# Tuning a helical minibinder against a putative ubiquitin

The target was a putative eukaryotic ubiquitin: MNSSSSVSMQIFIDIMFENKRFPLMVKSSDTILDVKKKIQDKEGIPVHGYDLFFDNEALCSNRHTLANYNIQDNSTIDLVVRIMAD

The starting binder had 77 residues: MSVEEILKKISPDLASFVRGMGTGGDSDESIKEIAKTVTIDELKLVLVYINKFSESEEEKLELEKILLKLYKAVKAQ

The two are predicted to dock like this:
């Protein structure tokens, strides 16, 4: 059973300080950049200007997949804006 | 003005904690203790200063990681 290499799953994006958490439908084969594009499509957030974190690790490689980071169904990814407009 | 100097005005405990990061001062117990003395508004200000004053990409990401841990600890109480 090759259970996870390209499986549709739901994750959650939690935006630090905004008290906003939303679901996102992704595939385990999606790259970090793919995820950022989906965030943009859903919430209108640009694909740059923030960092994503999972399990206390920065998701630095836009070309790595969610599977590469061992991100699974129902995982929460934290979004930290690099520039605060306050 | 340095990040540490600004943090001292916001929270002396947080400024001391940030100075000690990377030397073993960022344990979960330390984070829980600091979370008792800081507010969400103070953490927002810290993020602004991390973005304005961090000297390298690596330092910025490390500070954001710690800030995220603090934020979660504050929210949990």
């Amino acid at each position: 059973m090759n259970s996870s290499s390209s499986v549709s799953m739901q994750i959650f994006i939690d935006i630090m300080f905004e008290n906003k958490r939303f679901p996102l439908m992704v595939k385990s084969s999606d790259t970090i950049l793919d995820v950022k594009k989906k965030i943009q499509d859903k919430e209108g957030i640009p694909v740059h200007g923030y960092d994503l974190f999972f399990d206390n690790e920065a998701l630095c490689s836009n070309r790595h997949t969610l599977a590469n980071y061992n991100i699974q169904d129902n995982s929460t990814i934290d979004l930290v804006v690099r520039i605060m407009a306050d | 003005m340095s990040v540490e100097e600004i943090l001292k005005k916001i929270s002396p405990d947080l400024a001391s904690f940030v100075r000690g990061m990377g030397t073993g001062g960022d344990s979960d117990e330390s984070i829980k203790e600091i979370a008792k003395t800081v507010t969400i508004d103070e953490l927002k200000l810290v993020l602004v200063y991390i973005n304005k004053f961090s000297e390298s990409e690596e330092e910025k990401l490390e500070l954001e990681k710690i800030l995220l841990k603090l934020y979660k600890a504050v929210k949990a109480q």

The site combined exposed hydrophobic side chains with nearby charges. The target's strands presented F53 and V80 along with the acidic D51 and D78, and its loops supplied M16, F17, N56, R82 and M84. The binder faced this surface with helices 4 and 5.

All structures and binding effects here were computed, and none was tested experimentally. Each design was compared with the template, meaning the best binder up to that point, and every mutation was in the binder.

## N51D+L68W

The N51D+L68W variant was predicted to bind less tightly than the template. On helix 5, L68 had touched target M16, F53 and D78; tryptophan added a hydrogen bond to D78 but lost F53. On helix 4, position 51 switched its hydrogen bond from the backbone of target R82 to that of I83. Either mutation could have been responsible.

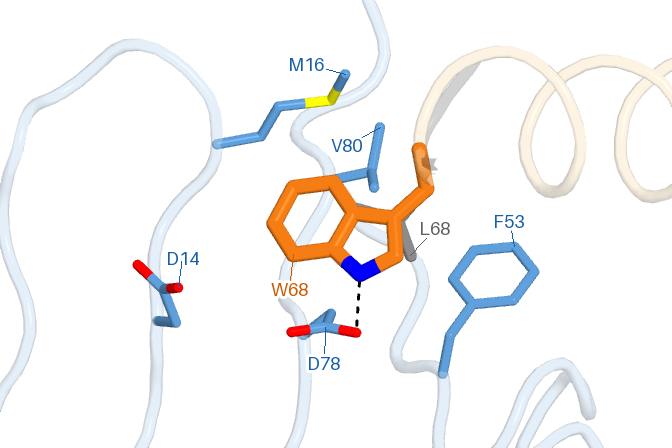
L68W is shown near target M16, F53 and D78, with the old side chain gray, the new one orange and target residues blue. Dashes in these pictures mark polar contacts in a single prediction; the text goes by what most predictions agree on, which may be fewer bonds.

## K44R+L68Y

Predicted affinity was compromised with K44R+L68Y. Arginine hydrogen-bonded to the backbone of target F17, while tyrosine kept leucine's partners and hydrogen-bonded to target D78. However, binder L61 lost target D51 and binder E64 lost target V80, so the new bonds may have come at the expense of neighboring packing.

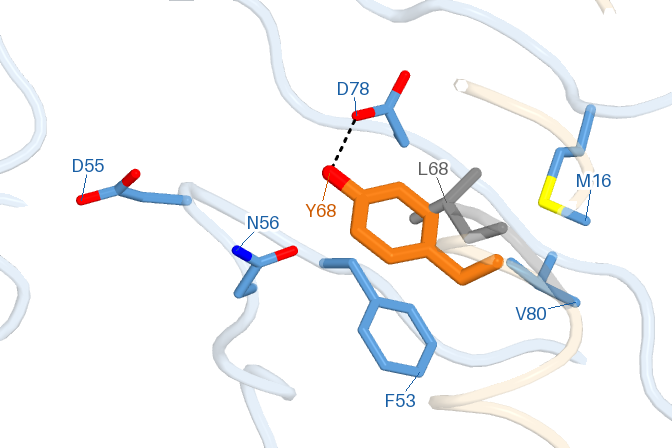
L68Y is shown with target M16, F53, N56 and D78.

## L47K+K65R

With L47K+K65R installed, the modeled binder was about equivalent to the template, which was retained. Lysine at 47 still lay against target F17 and V80, trading M84 for M16 and a hydrogen bond to the V81 backbone. Arginine at 65 reached target F53 as well as N56. Both mutations might have been neutral, or their effects might have canceled.

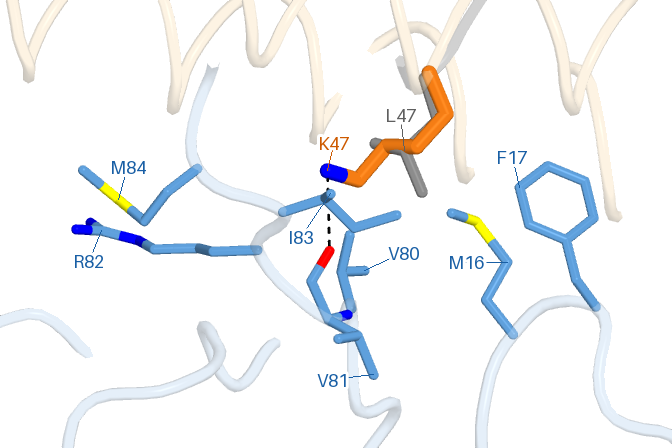
L47K is shown among target M16, F17, V80, V81 and M84.

## L68H+Y71M

For L68H+Y71M, the computed verdict was severe impairment. Y71 had rested against target M16 and F17 and hydrogen-bonded to the F17 backbone. Methionine lacks tyrosine's hydroxyl, and histidine is more polar than leucine. These were plausible costs, but the variant could not be placed reliably on the target.

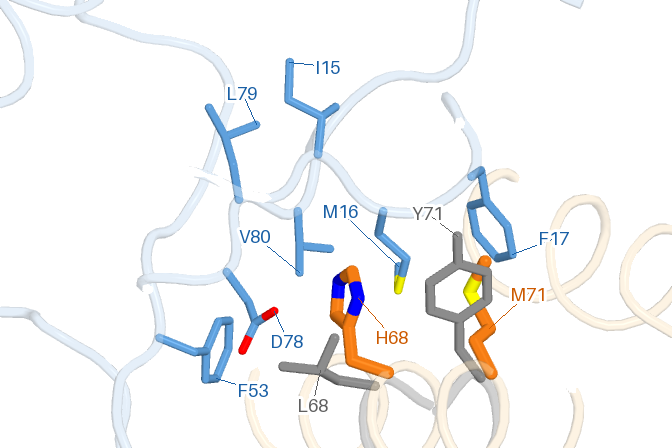
L68H+Y71M is laid onto the template's pose beside target M16, F17, F53 and D78.

## L67A+L68H

After L67A+L68H, the binder was expected to hold on far more loosely. Both leucines had contacted target M16, so shortening one and making the other polar probably removed hydrophobic cover. The modeled arrangement was too uncertain to reveal new contacts.

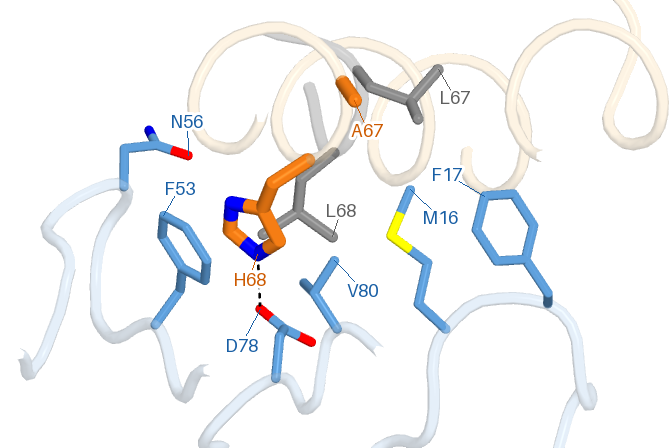
L67A+L68H is shown with target M16, F17, F53 and D78.

## L68E

The predicted effect of L68E was strongly detrimental, and no dependable binding geometry emerged. This single mutation showed that position 68 mattered in its own right. In the original arrangement, a carboxylate would likely have been partly buried by target M16 and F53 and repelled by D78.

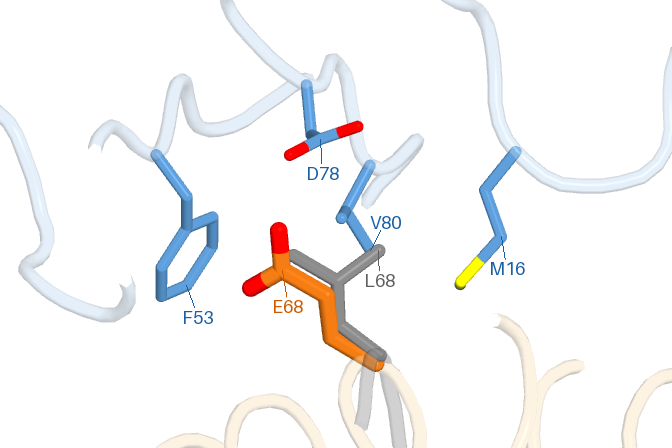
L68E is overlaid on the template's pose near target M16, F53, D78 and V80.

## I40Y+K75R

The I40Y+K75R variant was predicted to bind about as tightly as the template and was not kept. Tyrosine only grazed target F17, where isoleucine had packed, and binder L68 lost target M16. Position 75 exchanged a hydrogen bond to target N19 for a salt bridge with D14, perhaps compensating.

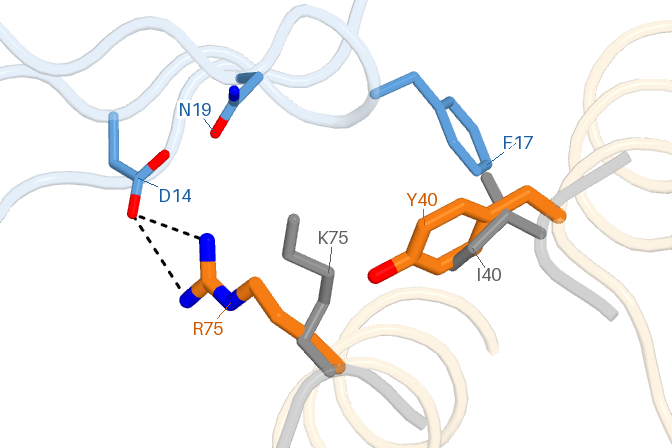
I40Y+K75R is shown with target D14, F17 and N19.

## V38A+E64K

Predicted affinity improved with V38A+E64K, and this design became the template. Binder E64 had held a negative charge close to target D51. Lysine turned that repulsion into a salt bridge while keeping contact with target F53. It also sat near the positive target R82, which lost its salt bridge to binder E57, but the trade appeared worthwhile.

Loop position 38 made no stable target contact before or after. The charge reversal was therefore the likelier explanation, although neither mutation was tried alone.

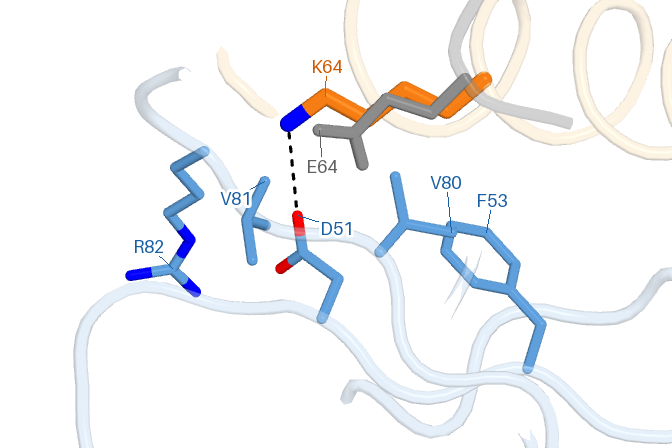
E64K is shown beside target D51, F53, V80 and R82.

## L47R+K65M

Adding L47R+K65M gave a binder predicted to be inferior to the new template. Arginine at 47 kept target F17 but exchanged V80 for I83. Methionine at 65 touched the same target residues as lysine, F53, N56 and E57, without a positive charge to complement that glutamate. Lost packing, lost attraction or both could have contributed.

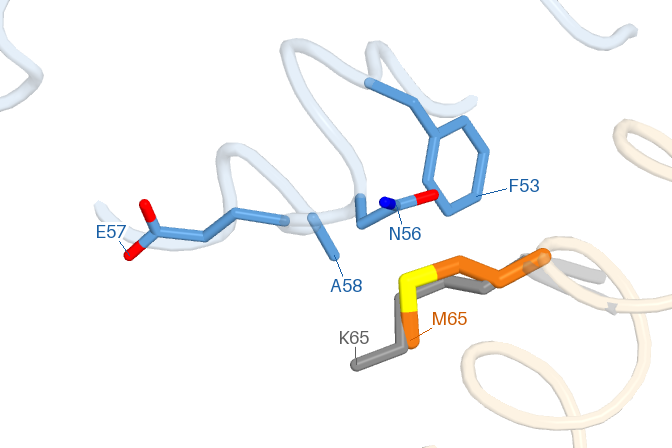
K65M is shown with target F53, N56, E57 and A58.

## K44Y+K69E

Introducing K44Y+K69E impaired modeled binding. In this template K44 spanned target F17 and M84, whereas tyrosine touched only F17. Glutamate at 69 gained a hydrogen bond to target N56, but binder L61 lost target F53 and binder K65 lost target E57. The added bond apparently did not repay the thinner packing.

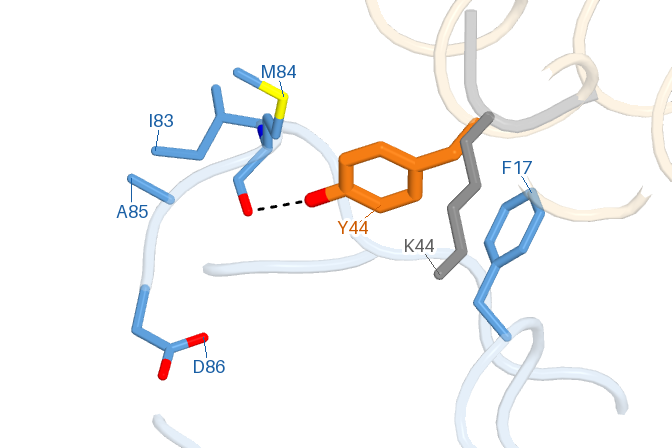
K44Y is shown near target F17, I83 and M84.

## L43F

After L43F, the predicted grip on the target was much looser. Both side chains lay against target F17, so the contacts did not explain the drop. One possibility was that the larger, rigid ring fitted poorly within the binder.

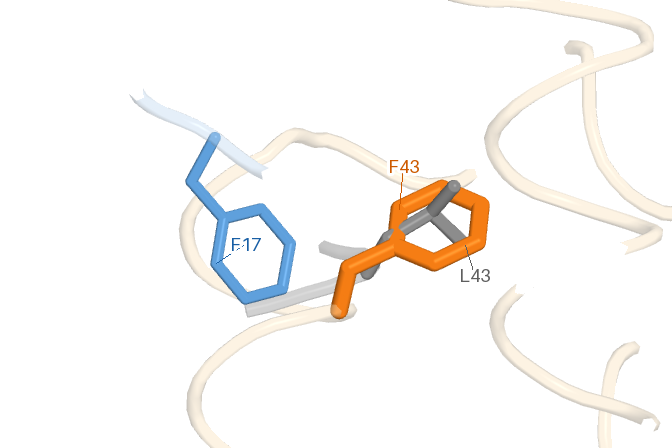
L43F is shown next to target F17.

## L61A+L67F

L61A+L67F had a large detrimental effect on computed binding. L61 had covered target D51, F53 and A58, while alanine scarcely reached the latter two. Phenylalanine at 67 kept target M16 and added F17, but binder L47 lost its own F17 contact. This suggested a gap at one position and crowding at the other.

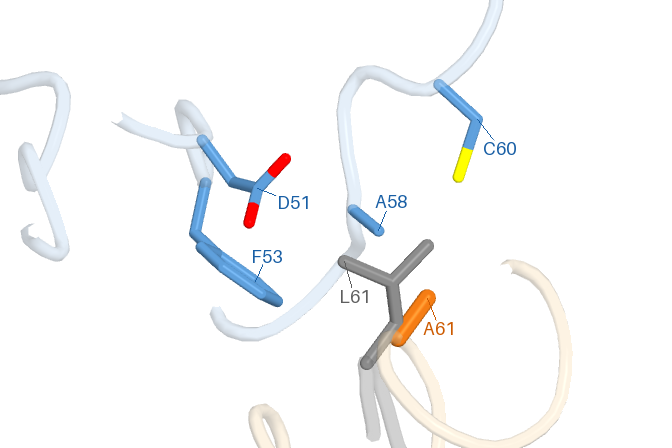
L61A is shown with target D51, F53, A58 and C60.

## L67K

The L67K variant was predicted to bind far less tightly, and its position on the target was unresolved. Leucine had offered a nonpolar partner to target M16. Lysine probably brought a charge into a spot where shedding water was costly.

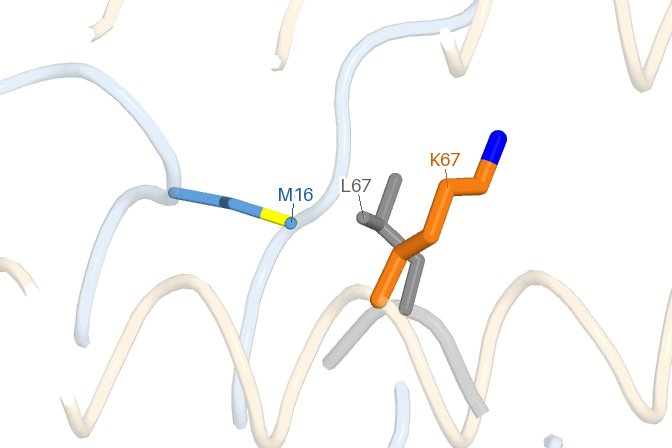
L67K is shown beside target M16.

## I40K+L68R

Expected affinity fell with I40K+L68R. Lysine stayed against target F17 and hydrogen-bonded to its backbone. Arginine kept target F53, formed a salt bridge with D78 and bonded to the D55 backbone. These attractive contacts did not account for the result, though partly burying the new charges may have cost more than the bonds returned.

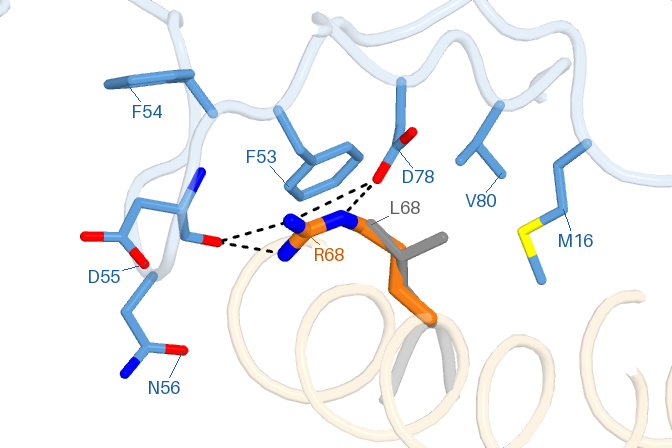
L68R is shown among target F53, D55 and D78.

## L68N

With L68N in place, the binder was predicted to be far inferior. Asparagine touched target M16 and hydrogen-bonded to D78 but lost F53, and binder K65 lost target E57. As with the other replacements that bonded to D78, a polar interaction seemed a poor substitute for leucine's nonpolar shape.

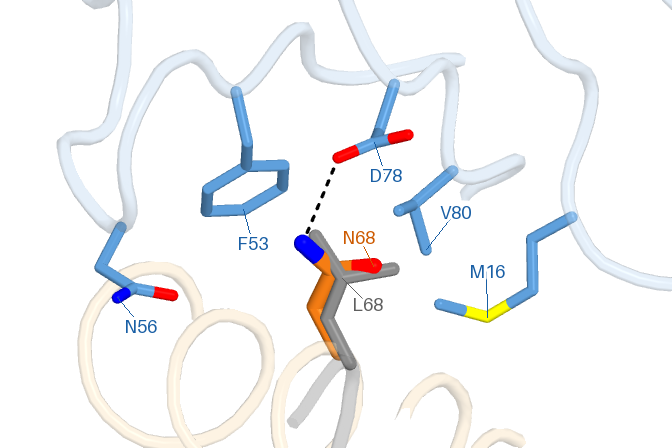
L68N is shown with target M16, F53 and D78.

## K65R

For K65R alone, the computed verdict was improvement, and this design became the template. Arginine kept target F53 and N56 but no longer touched target E57. Nearby, binder K64 gained target V80 while binder L61 lost target F53.

The contacts gave no clear cause, although the flat guanidinium group may have suited the aromatic and amide surface. The same mutation had brought no net gain alongside L47K in the starting binder, so its benefit was either masked there or dependent on the template.

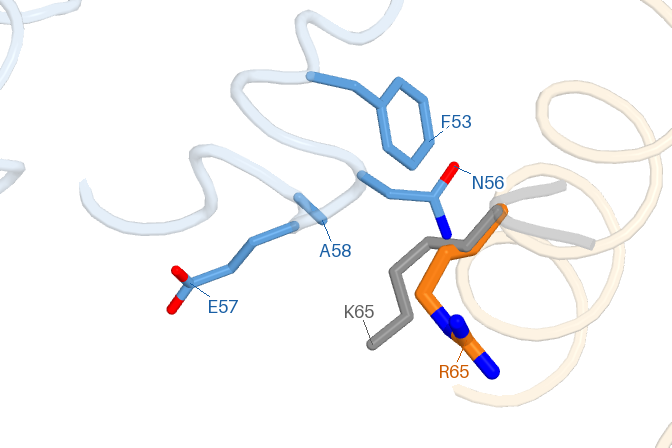
K65R is shown near target F53, N56, E57 and A58.

## K60R

After K60R, the binder was expected to hold on more loosely than the updated template. K60 had made no persistent target contact there. Arginine formed a salt bridge with target D51 but also approached target R82. Since binder K64 already paired with D51, another cation may have added more repulsion than attraction.

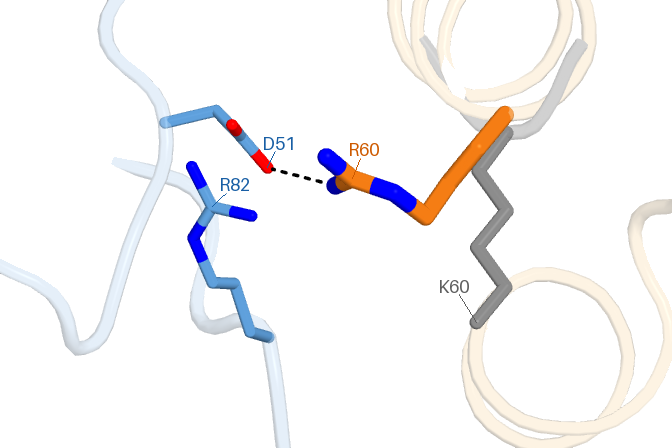
K60R is shown with target D51 and R82.

## K44I

The modeled effect of K44I was strongly unfavorable. Isoleucine kept target F17 but lost M84. Binder L47 and V48 picked up target I83, and binder N51 lost its hydrogen bond to the target R82 backbone. The shorter, branched side chain seemed to change how the target's tail lay along helix 4.

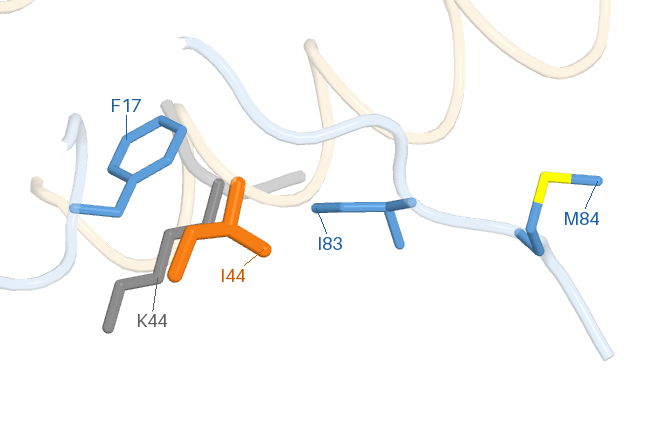
K44I is shown beside target F17, I83 and M84.

## V38A+E64K+K65R

The best design carried V38A+E64K+K65R. It had a confidently modeled interface and was predicted to bind far better than the starting binder.

Its sequence was: MSVEEILKKISPDLASFVRGMGTGGDSDESIKEIAKTATIDELKLVLVYINKFSESEEEKLELKRILLKLYKAVKAQ

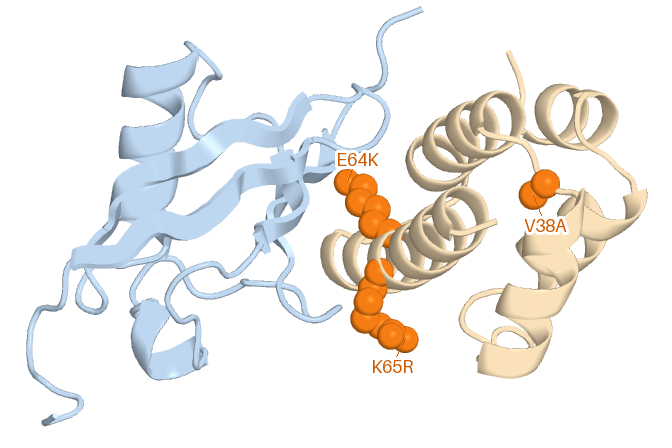
The final complex is shown with the target pale blue, the binder pale orange and the side chains changed by V38A+E64K+K65R as orange spheres.

## What this target wants from a binder

The predictions favored a closely fitted hydrophobic center. On helix 4, binder I40, L43, K44 and L47 gathered around target F17, with K44, L47 and V48 also meeting target M84. On helix 5, binder L67 and Y71 covered target M16, L68 met target F53 and D78, and L61 lay against target D51 and A58. Single mutations most clearly supported leucine at 43, 67 and 68 and the long, flexible lysine at 44.

Around that center, the models favored lysine at 64 opposite target D51 and arginine at 65 against target F53 and N56. The best design also retained hydrogen bonds from binder N51 and Y71 to the target backbone, and a salt bridge from binder K72, which was never varied, to target D78.

The predictions argued against polar or charged residues at 67 and 68, an aromatic ring at 43, a short branched residue at 44, and arginine at 60 near target R82. On this surface, extra hydrogen bonds and salt bridges generally did not make up for disturbing a well-fitted nonpolar contact.